# A nanobody against a Geobacter nucleoside phosphorylase

A phenylalanine on a loop, right beside a tyrosine, marks this site on the pyrimidine/purine nucleoside phosphorylase of Geobacter sulfurreducens. The binder is a nanobody.

Target sequence: MSEFTNVTIIREANVYFDGGVVSRTVVFPDGTKKTLGIMQPGEYTFTTGAPEIMEILSGELDLKLPGSDAWNRVGGGESFDVPANSSFTMKVLSLTDYCCSFLG

Starting nanobody: EVQLVESGGGLVQPGRSLTLSCAASGFTVRKYFMGWYRQAPGKQRELVAAINRGGTIYADSVKGRFTISRDNAKNSIYLQMNSLRPEDTALYYCARLPSLSEPGAEVWGQGTQVTVSS

Predicted starting complex, target first:
Amino acid sequence: MSEFTNVTIIREANVYFDGGVVSRTVVFPDGTKKTLGIMQPGEYTFTTGAPEIMEILSGELDLKLPGSDAWNRVGGGESFDVPANSSFTMKVLSLTDYCCSFLG
Amino acid sequence: EVQLVESGGGLVQPGRSLTLSCAASGFTVRKYFMGWYRQAPGKQRELVAAINRGGTIYADSVKGRFTISRDNAKNSIYLQMNSLRPEDTALYYCARLPSLSEPGAEVWGQGTQVTVSS
Repeated sequence: MSEFTNVTIIREANVYFDGGVVSRTVVFPDGTKKTLGIMQPGEYTFTTGAPEIMEILSGELDLKLPGSDAWNRVGGGESFDVPANSSFTMKVLSLTDYCCSFLG
Repeated sequence: EVQLVESGGGLVQPGRSLTLSCAASGFTVRKYFMGWYRQAPGKQRELVAAINRGGTIYADSVKGRFTISRDNAKNSIYLQMNSLRPEDTALYYCARLPSLSEPGAEVWGQGTQVTVSS
């Protein structure tokens, strides 16, 4: 069981795709940020500015990274990296709980 | 105020072409992934094409027929739709693609209707 302590929570949620993806932003004392979010089943494309690590806490999805036509299954307990200034598409198969870290 | 305004939709016969335009204000399109989504009645919104500094992405159903482009001087993006089919009928939205790393509200236009029928 992981937890974050001594953090600031931004009260307003981040809402995408009419509620298909929802998260909250967590700000750490050193100024770095993560988001904790939920994805409903659906297909979503997100862009990246800084590099990201997506940790899937529970759920299942198929992932497509740029430069590949292949879909790769990702489930709970797994993670994947997305490069800066890029994009990725997730075909979410079941309700998914995630933590996204920004490596700015 | 951040806005996206689509234009160029209409009624066309199968096999014909149409060009959609999207003018952005309040931000610079060059700095973001920009895209076209479409939504047919009763269906979920789907990505059609996207463009950033380094490349383009297309849905499998439109590859080889649709082309996304960007004009930085006019702060606009375009979708050239060739060989149109009835299944391309949808409301087409211009969007600034959402980002988890630089949170700002996702930005959508109002949509422009494309209807392909004989």

All structures and binding outcomes here come from computer prediction rather than measurement. Numbering runs sequentially along each chain, not by an antibody scheme. Each design is compared with its parent, the best design so far. Mutations are always in the binder, and the residues that binder positions contact are the target's.

## CDR3 and the aromatic patch

Binder Glu106 only grazes target Val15, Tyr16 and Phe17, so what does Glu106 to Leu do? The design scores below the parent and has no reliable pose. Such faint contacts do not explain the loss.

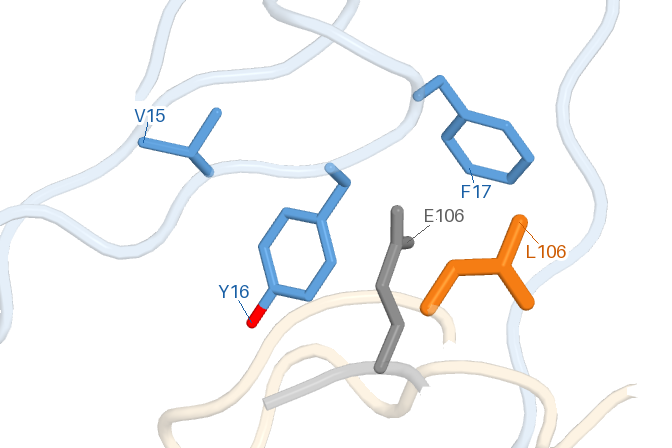
Glu106 to Leu, with the old side chain gray, the new one orange, and target Val15, Tyr16 and Phe17 blue. Throughout, dashed lines are the polar contacts of just the one model drawn; some don't hold up in repeat predictions, and the text doesn't count them.

What about Ser99 to Gly with Ser101 to Ile, where Ser99 hydrogen-bonds to Tyr16 and Thr47, and Ser101 rests on Phe102? The calculation disfavors the pair and cannot place the binder with confidence. Glycine may loosen the loop, but either mutation could be responsible.

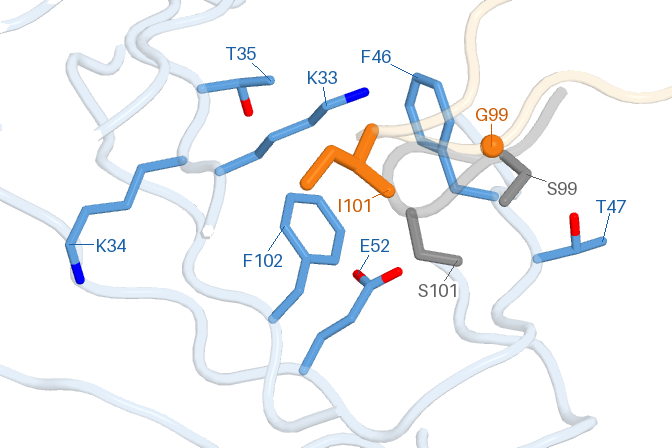
Ser99 to Gly and Ser101 to Ile, with target Lys33, Thr47 and Phe102.

## CDR1, CDR2 and the strand at target Asn85

In CDR1, Phe33 lies against Thr47, Asn85, Ser86 and Ser87; how does Phe33 to Gly fare? It is predicted to bind more tightly and becomes the parent. Gly33 hardly reaches Thr47, but in CDR2, Asn52 now touches and hydrogen-bonds to Ser86, while Gly54 forms a backbone hydrogen bond with Asn85. Removing the ring probably lets CDR2 approach this strand.

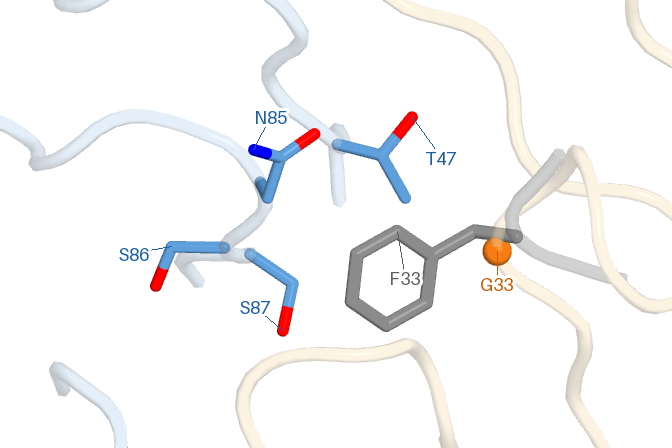
Phe33 to Gly, with target Thr47, Asn85, Ser86 and Ser87.

With Gly54 bonded to the backbone of Asn85, what follows from Gly54 to Glu? Predicted binding weakens. Glu54 leans on Asn85 without the backbone bond, although Asn52 gains a hydrogen bond there. A charged side chain may be a poor fit this close to the strand.

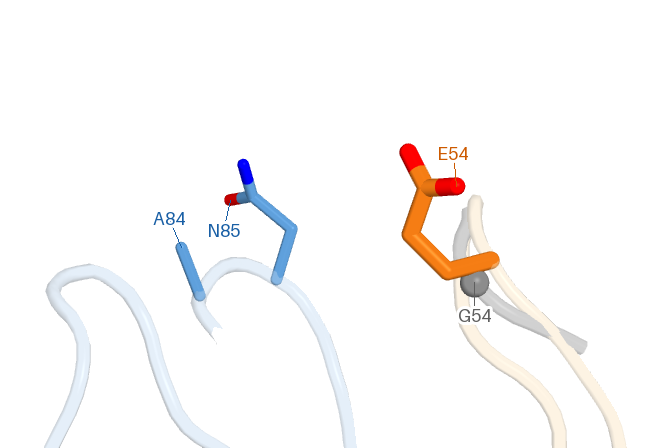
Gly54 to Glu beside target Ala84 and Asn85.

## Around target Phe46 and Thr47

Gly33 skims Thr47, while Leu100 in CDR3 nestles among Tyr16, Phe46, Met54, Cys100 and Phe102. How do Gly33 to Gln and Leu100 to Val compare? They score below the parent, in a different pose. Gln33 hydrogen-bonds to Thr47, and Val100 meets Thr25, Lys33 and Phe102. Leaving the hydrophobic pocket probably hurts, though either mutation could drive the shift.

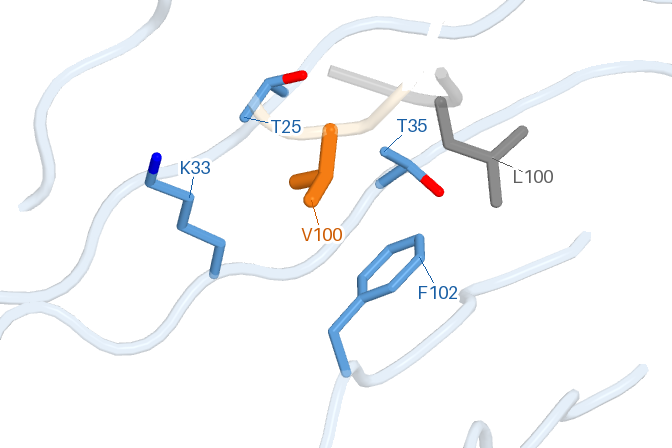
Leu100 to Val, with the old binder laid onto the new pose, near target Thr25, Lys33 and Phe102.

Binder Pro98 touches Tyr16, Phe17 and Phe46, and its backbone hydrogen-bonds to both the backbone and side chain of Thr47. What does Pro98 to Leu do? It is disfavored by the calculation. Leu98 retains only Tyr16 and the backbone pairing, while Leu100 loses Cys100 and framework Trp108 loses Phe17. Proline's rigid ring may shape the loop for these contacts.

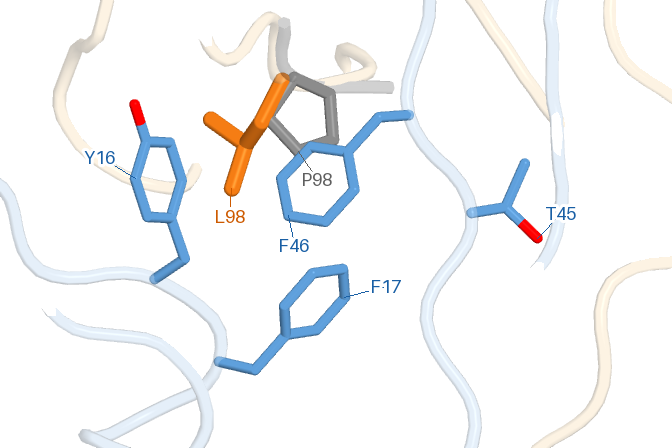
Pro98 to Leu, with target Tyr16, Phe17 and Phe46.

How does Pro98 to Val fare among the same neighbors? It is predicted to bind more weakly than the parent. Valine keeps Tyr16, Phe46 and the backbone pairing with Thr47, but both it and Trp108 lose Phe17. Hydrophobicity alone apparently cannot replace proline's shape.

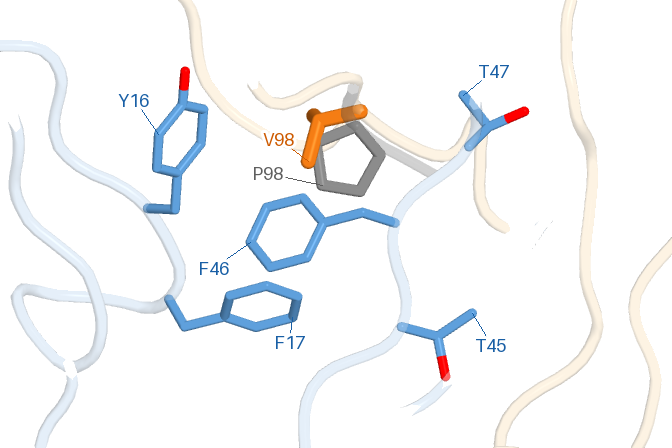
Pro98 to Val, with target Tyr16, Phe17, Phe46 and Thr47.

## Across the binding loops

What happens when Lys31 to Ser, at a CDR1 position with no lasting contact, joins Gly54 to Glu at the backbone bond to Asn85? The design scores below the parent. Ser31 stays free, Glu54 again trades the bond for simple contact, and Trp108 loses Phe17. Glu54 is the likelier cause, since it is also disfavored alone.

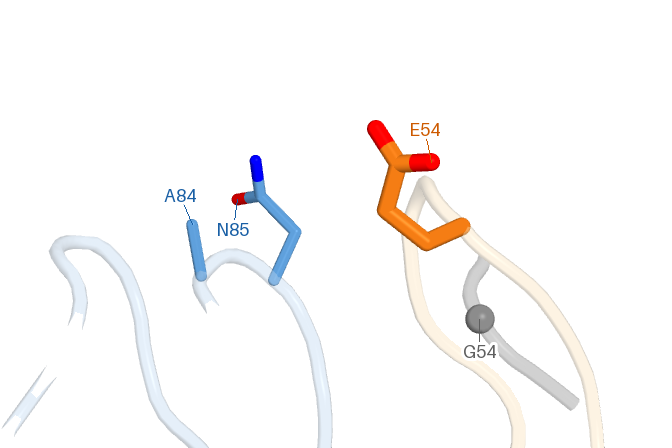
Gly54 to Glu, with target Ala84 and Asn85.

What of Gly33 to His, near Thr47, combined with Leu100 to Asn, in the pocket by Phe46? Predicted binding is far weaker, and no dependable pose emerges. Burying a polar amide is probably costly, and histidine may restore crowding, but the effects cannot be separated.

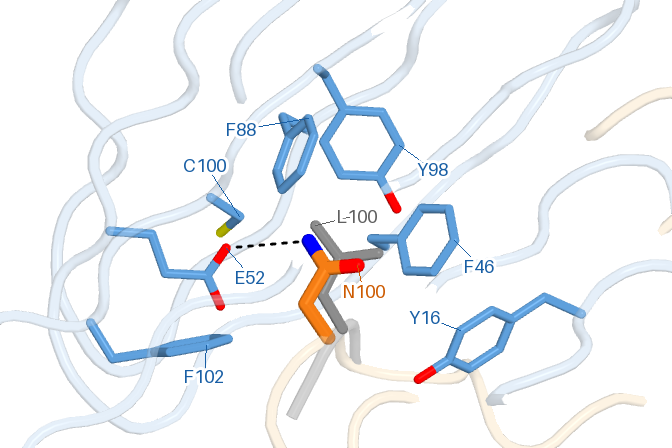
Leu100 to Asn, with target Tyr16, Phe46, Cys100 and Phe102.

Pro98 and Leu100 both touch Tyr16 and Phe46, so what comes of Pro98 to Glu with Leu100 to Gly? The calculation strongly disfavors the pair, leaving the pose uncertain. Together they presumably strip away both nonpolar surface and loop stiffness.

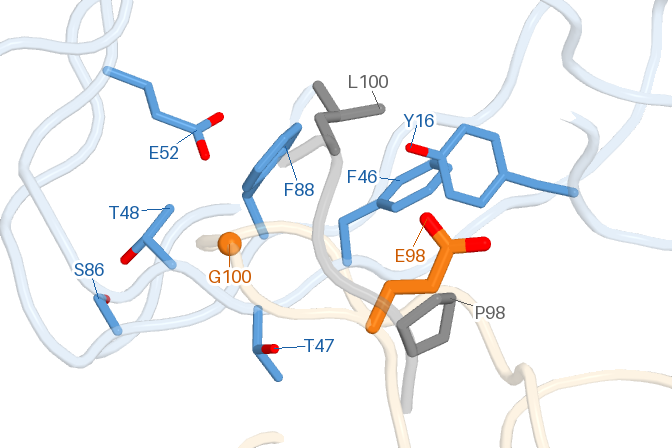
Pro98 to Glu and Leu100 to Gly, laid onto the parent's pose, with target Tyr16, Phe46 and Thr47.

How does Pro98 to Leu, at the aromatic patch, combine with Gly104 to Arg, at a CDR3 position lacking a stable contact? The design scores far below the parent and cannot be placed reliably. Leu98 alone costs less, so arginine seems to add harm, perhaps by restricting a turn that glycine allows.

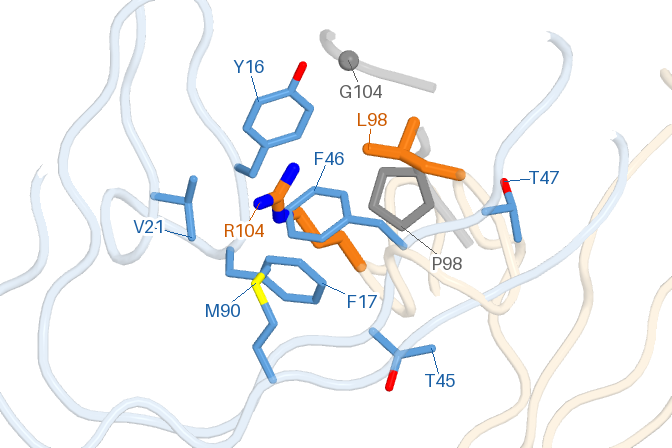
Pro98 to Leu and Gly104 to Arg, laid onto the parent's pose, with target Tyr16, Phe17 and Phe46.

Leu97 in CDR3 rests on Thr47; what does Leu97 to Asp do? It is predicted to bind much more weakly, with no trustworthy pose. A carboxylate here would probably shed water without finding a compensating charge.

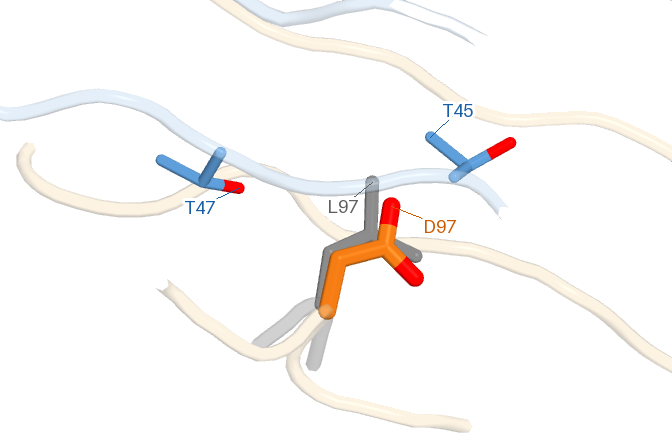
Leu97 to Asp, with target Thr45 and Thr47.

## CDR2 and the loop at target Pro66

Asn52 touches and hydrogen-bonds to Ser86, and Gly54 pairs with the backbone of Asn85. What results from Asn52 to Ser with Gly54 to Ile? The calculation strongly favors this design, which becomes the parent. Ser52 still touches Ser86, and Ile54 keeps the backbone bond while covering Pro66, Asn85 and Ser86. New backbone bonds join Arg53 to Asn85 and Thr56 to Gly67, though Pro98 loses its bond to the Thr47 side chain. Nonpolar packing and a smaller residue at 52 may seat CDR2 more closely, but neither mutation is tested alone.

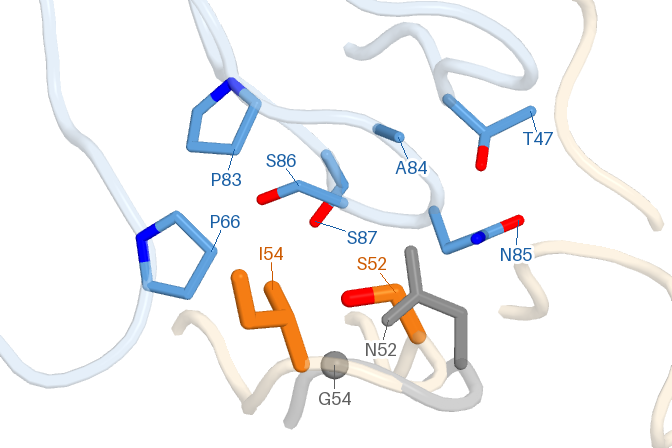
Asn52 to Ser and Gly54 to Ile, with target Pro66, Asn85 and Ser86.

With Ser52 against Ser86 and Ser101 against Phe102, how do Ser52 to Thr and Ser101 to Arg fare? They score far below the parent. Both contacts persist, and Arg101 hydrogen-bonds to the backbone of target Gly104, but Arg53 and Thr56 lose their backbone bonds and Ile57 leaves Lys64. Threonine's extra methyl may displace CDR2, or arginine may be repelled by target Lys33.

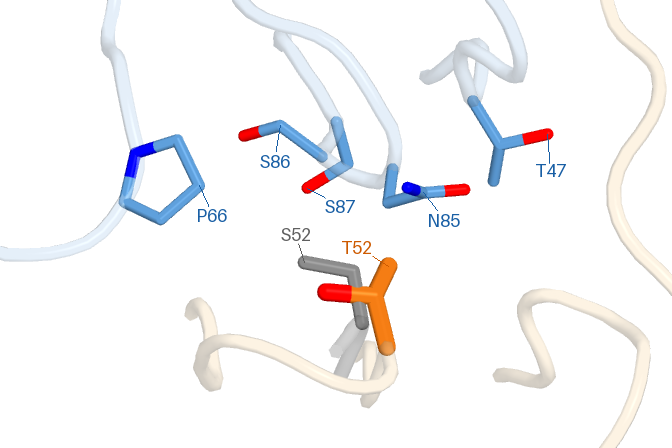
Ser52 to Thr, with target Thr47, Asn85 and Ser86.

Arg53 lies on Asn85 and pairs with its backbone, while Gly55 brushes Pro66. What do Arg53 to Phe and Gly55 to Asp bring? Predicted binding is much weaker. Phe53 touches Asn85, and Asp55 meets Pro66 and hydrogen-bonds to Ser86, yet binder positions 53, 54 and 56 all lose their backbone bonds. The new contacts apparently cannot repay that loss.

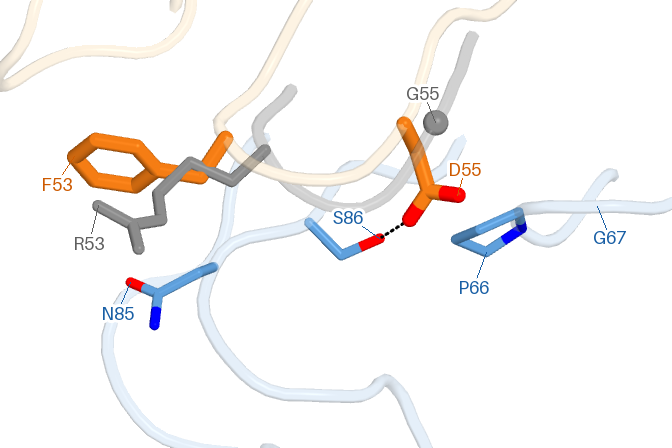
Arg53 to Phe and Gly55 to Asp, with target Pro66, Gly67, Asn85 and Ser86.

What about Gly55 to Trp, beside Pro66, with Ser101 to Val, on Phe102? This pair is heavily disfavored by the calculation. Trp55 contacts Pro66 and Ser86, Val101 contacts Glu52 and Phe102, and CDR3 gains hydrogen bonds. However, Thr56 loses Gly67, and Ile57 loses Leu65 and Pro66, suggesting that bulk at 55 pries CDR2 away.

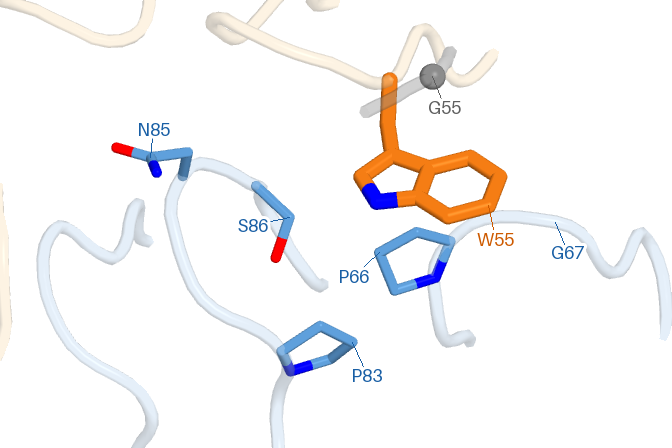
Gly55 to Trp, with target Pro66, Gly67 and Ser86.

What does Arg53 to Asn do alone, at the contact with Asn85? It scores about level with the parent, which is retained. Asn53 preserves both the packing and the backbone bond, so the main chain probably matters more here than the charge.

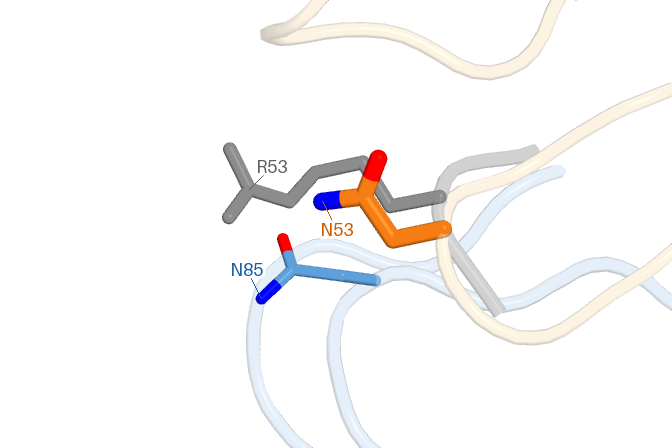
Arg53 to Asn beside target Asn85.

## CDR3 near target Phe102

Ser101 rests on Phe102, and Ala105 has no consistent partner. How do Ser101 to Asp and Ala105 to Leu fare? The design is predicted to bind more tightly and is carried forward. Asp101 keeps Phe102 and forms a salt bridge with Lys33, despite the like charge of nearby target Glu52. Leu100 trades packing against Tyr16 for Phe88, and Leu105 stays free. The salt bridge is a plausible cause, though Leu105 could act indirectly.

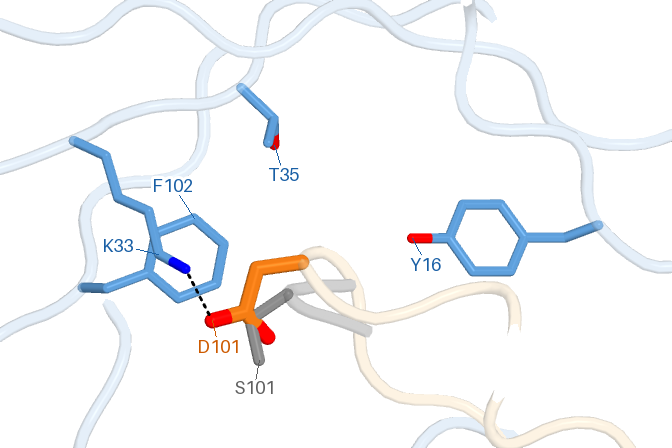
Ser101 to Asp, with target Tyr16, Lys33 and Phe102.

Leu100 now sits among Phe46, Met54, Phe88, Cys100 and Phe102, with its backbone bonded to Tyr16; what does Leu100 to Val do alone? It scores below the parent. Valine loses Met54 and Phe88 while keeping the rest, so it is probably too short to fill the pocket.

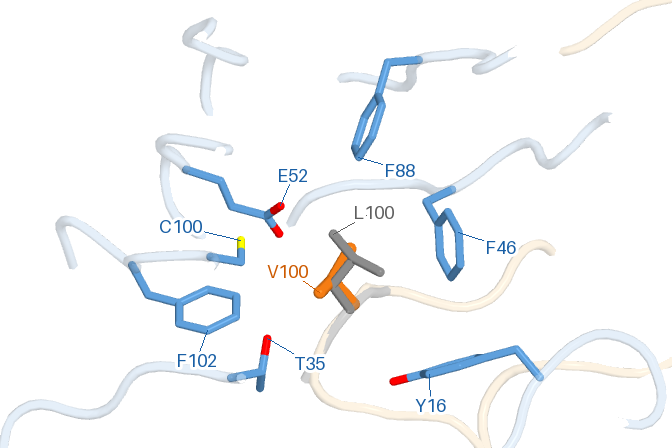
Leu100 to Val, with target Phe46, Phe88, Cys100 and Phe102.

## The whole interface

The best design combines Phe33 to Gly, Asn52 to Ser, Gly54 to Ile, Ser101 to Asp and Ala105 to Leu. It scores far above the start, with a confidently modelled interface.

Its sequence: EVQLVESGGGLVQPGRSLTLSCAASGFTVRKYGMGWYRQAPGKQRELVAAISRIGTIYADSVKGRFTISRDNAKNSIYLQMNSLRPEDTALYYCARLPSLDEPGLEVWGQGTQVTVSS

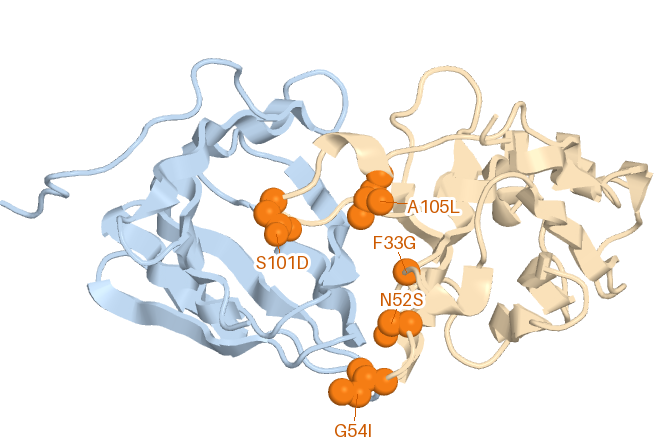
The final complex, with the target pale blue, the binder pale orange and side chains that differ from the start as orange spheres.

In CDR3, the predictions favor nonpolar Leu97 on target Thr47, rigid Pro98 against Tyr16, Phe17 and Phe46, and Leu100 reaching into the pocket as far as Met54 and Phe88. An acidic residue at binder 101 appears to suit target Lys33.

In CDR2, they favor backbone pairing with target Asn85 and Gly67, accompanied by small residues at binder 33, 52 and 55 and isoleucines at 54 and 57 against target Pro66. Framework Asp60 and Lys63 add modelled salt bridges to target Lys64 and Asp69, though no mutation tests them.

The predictions argue against acidic residues at binder 54 or 97, leucine at 106, replacing Pro98, shortening Leu100, and bulk that adds contacts at the expense of CDR2's backbone bonds.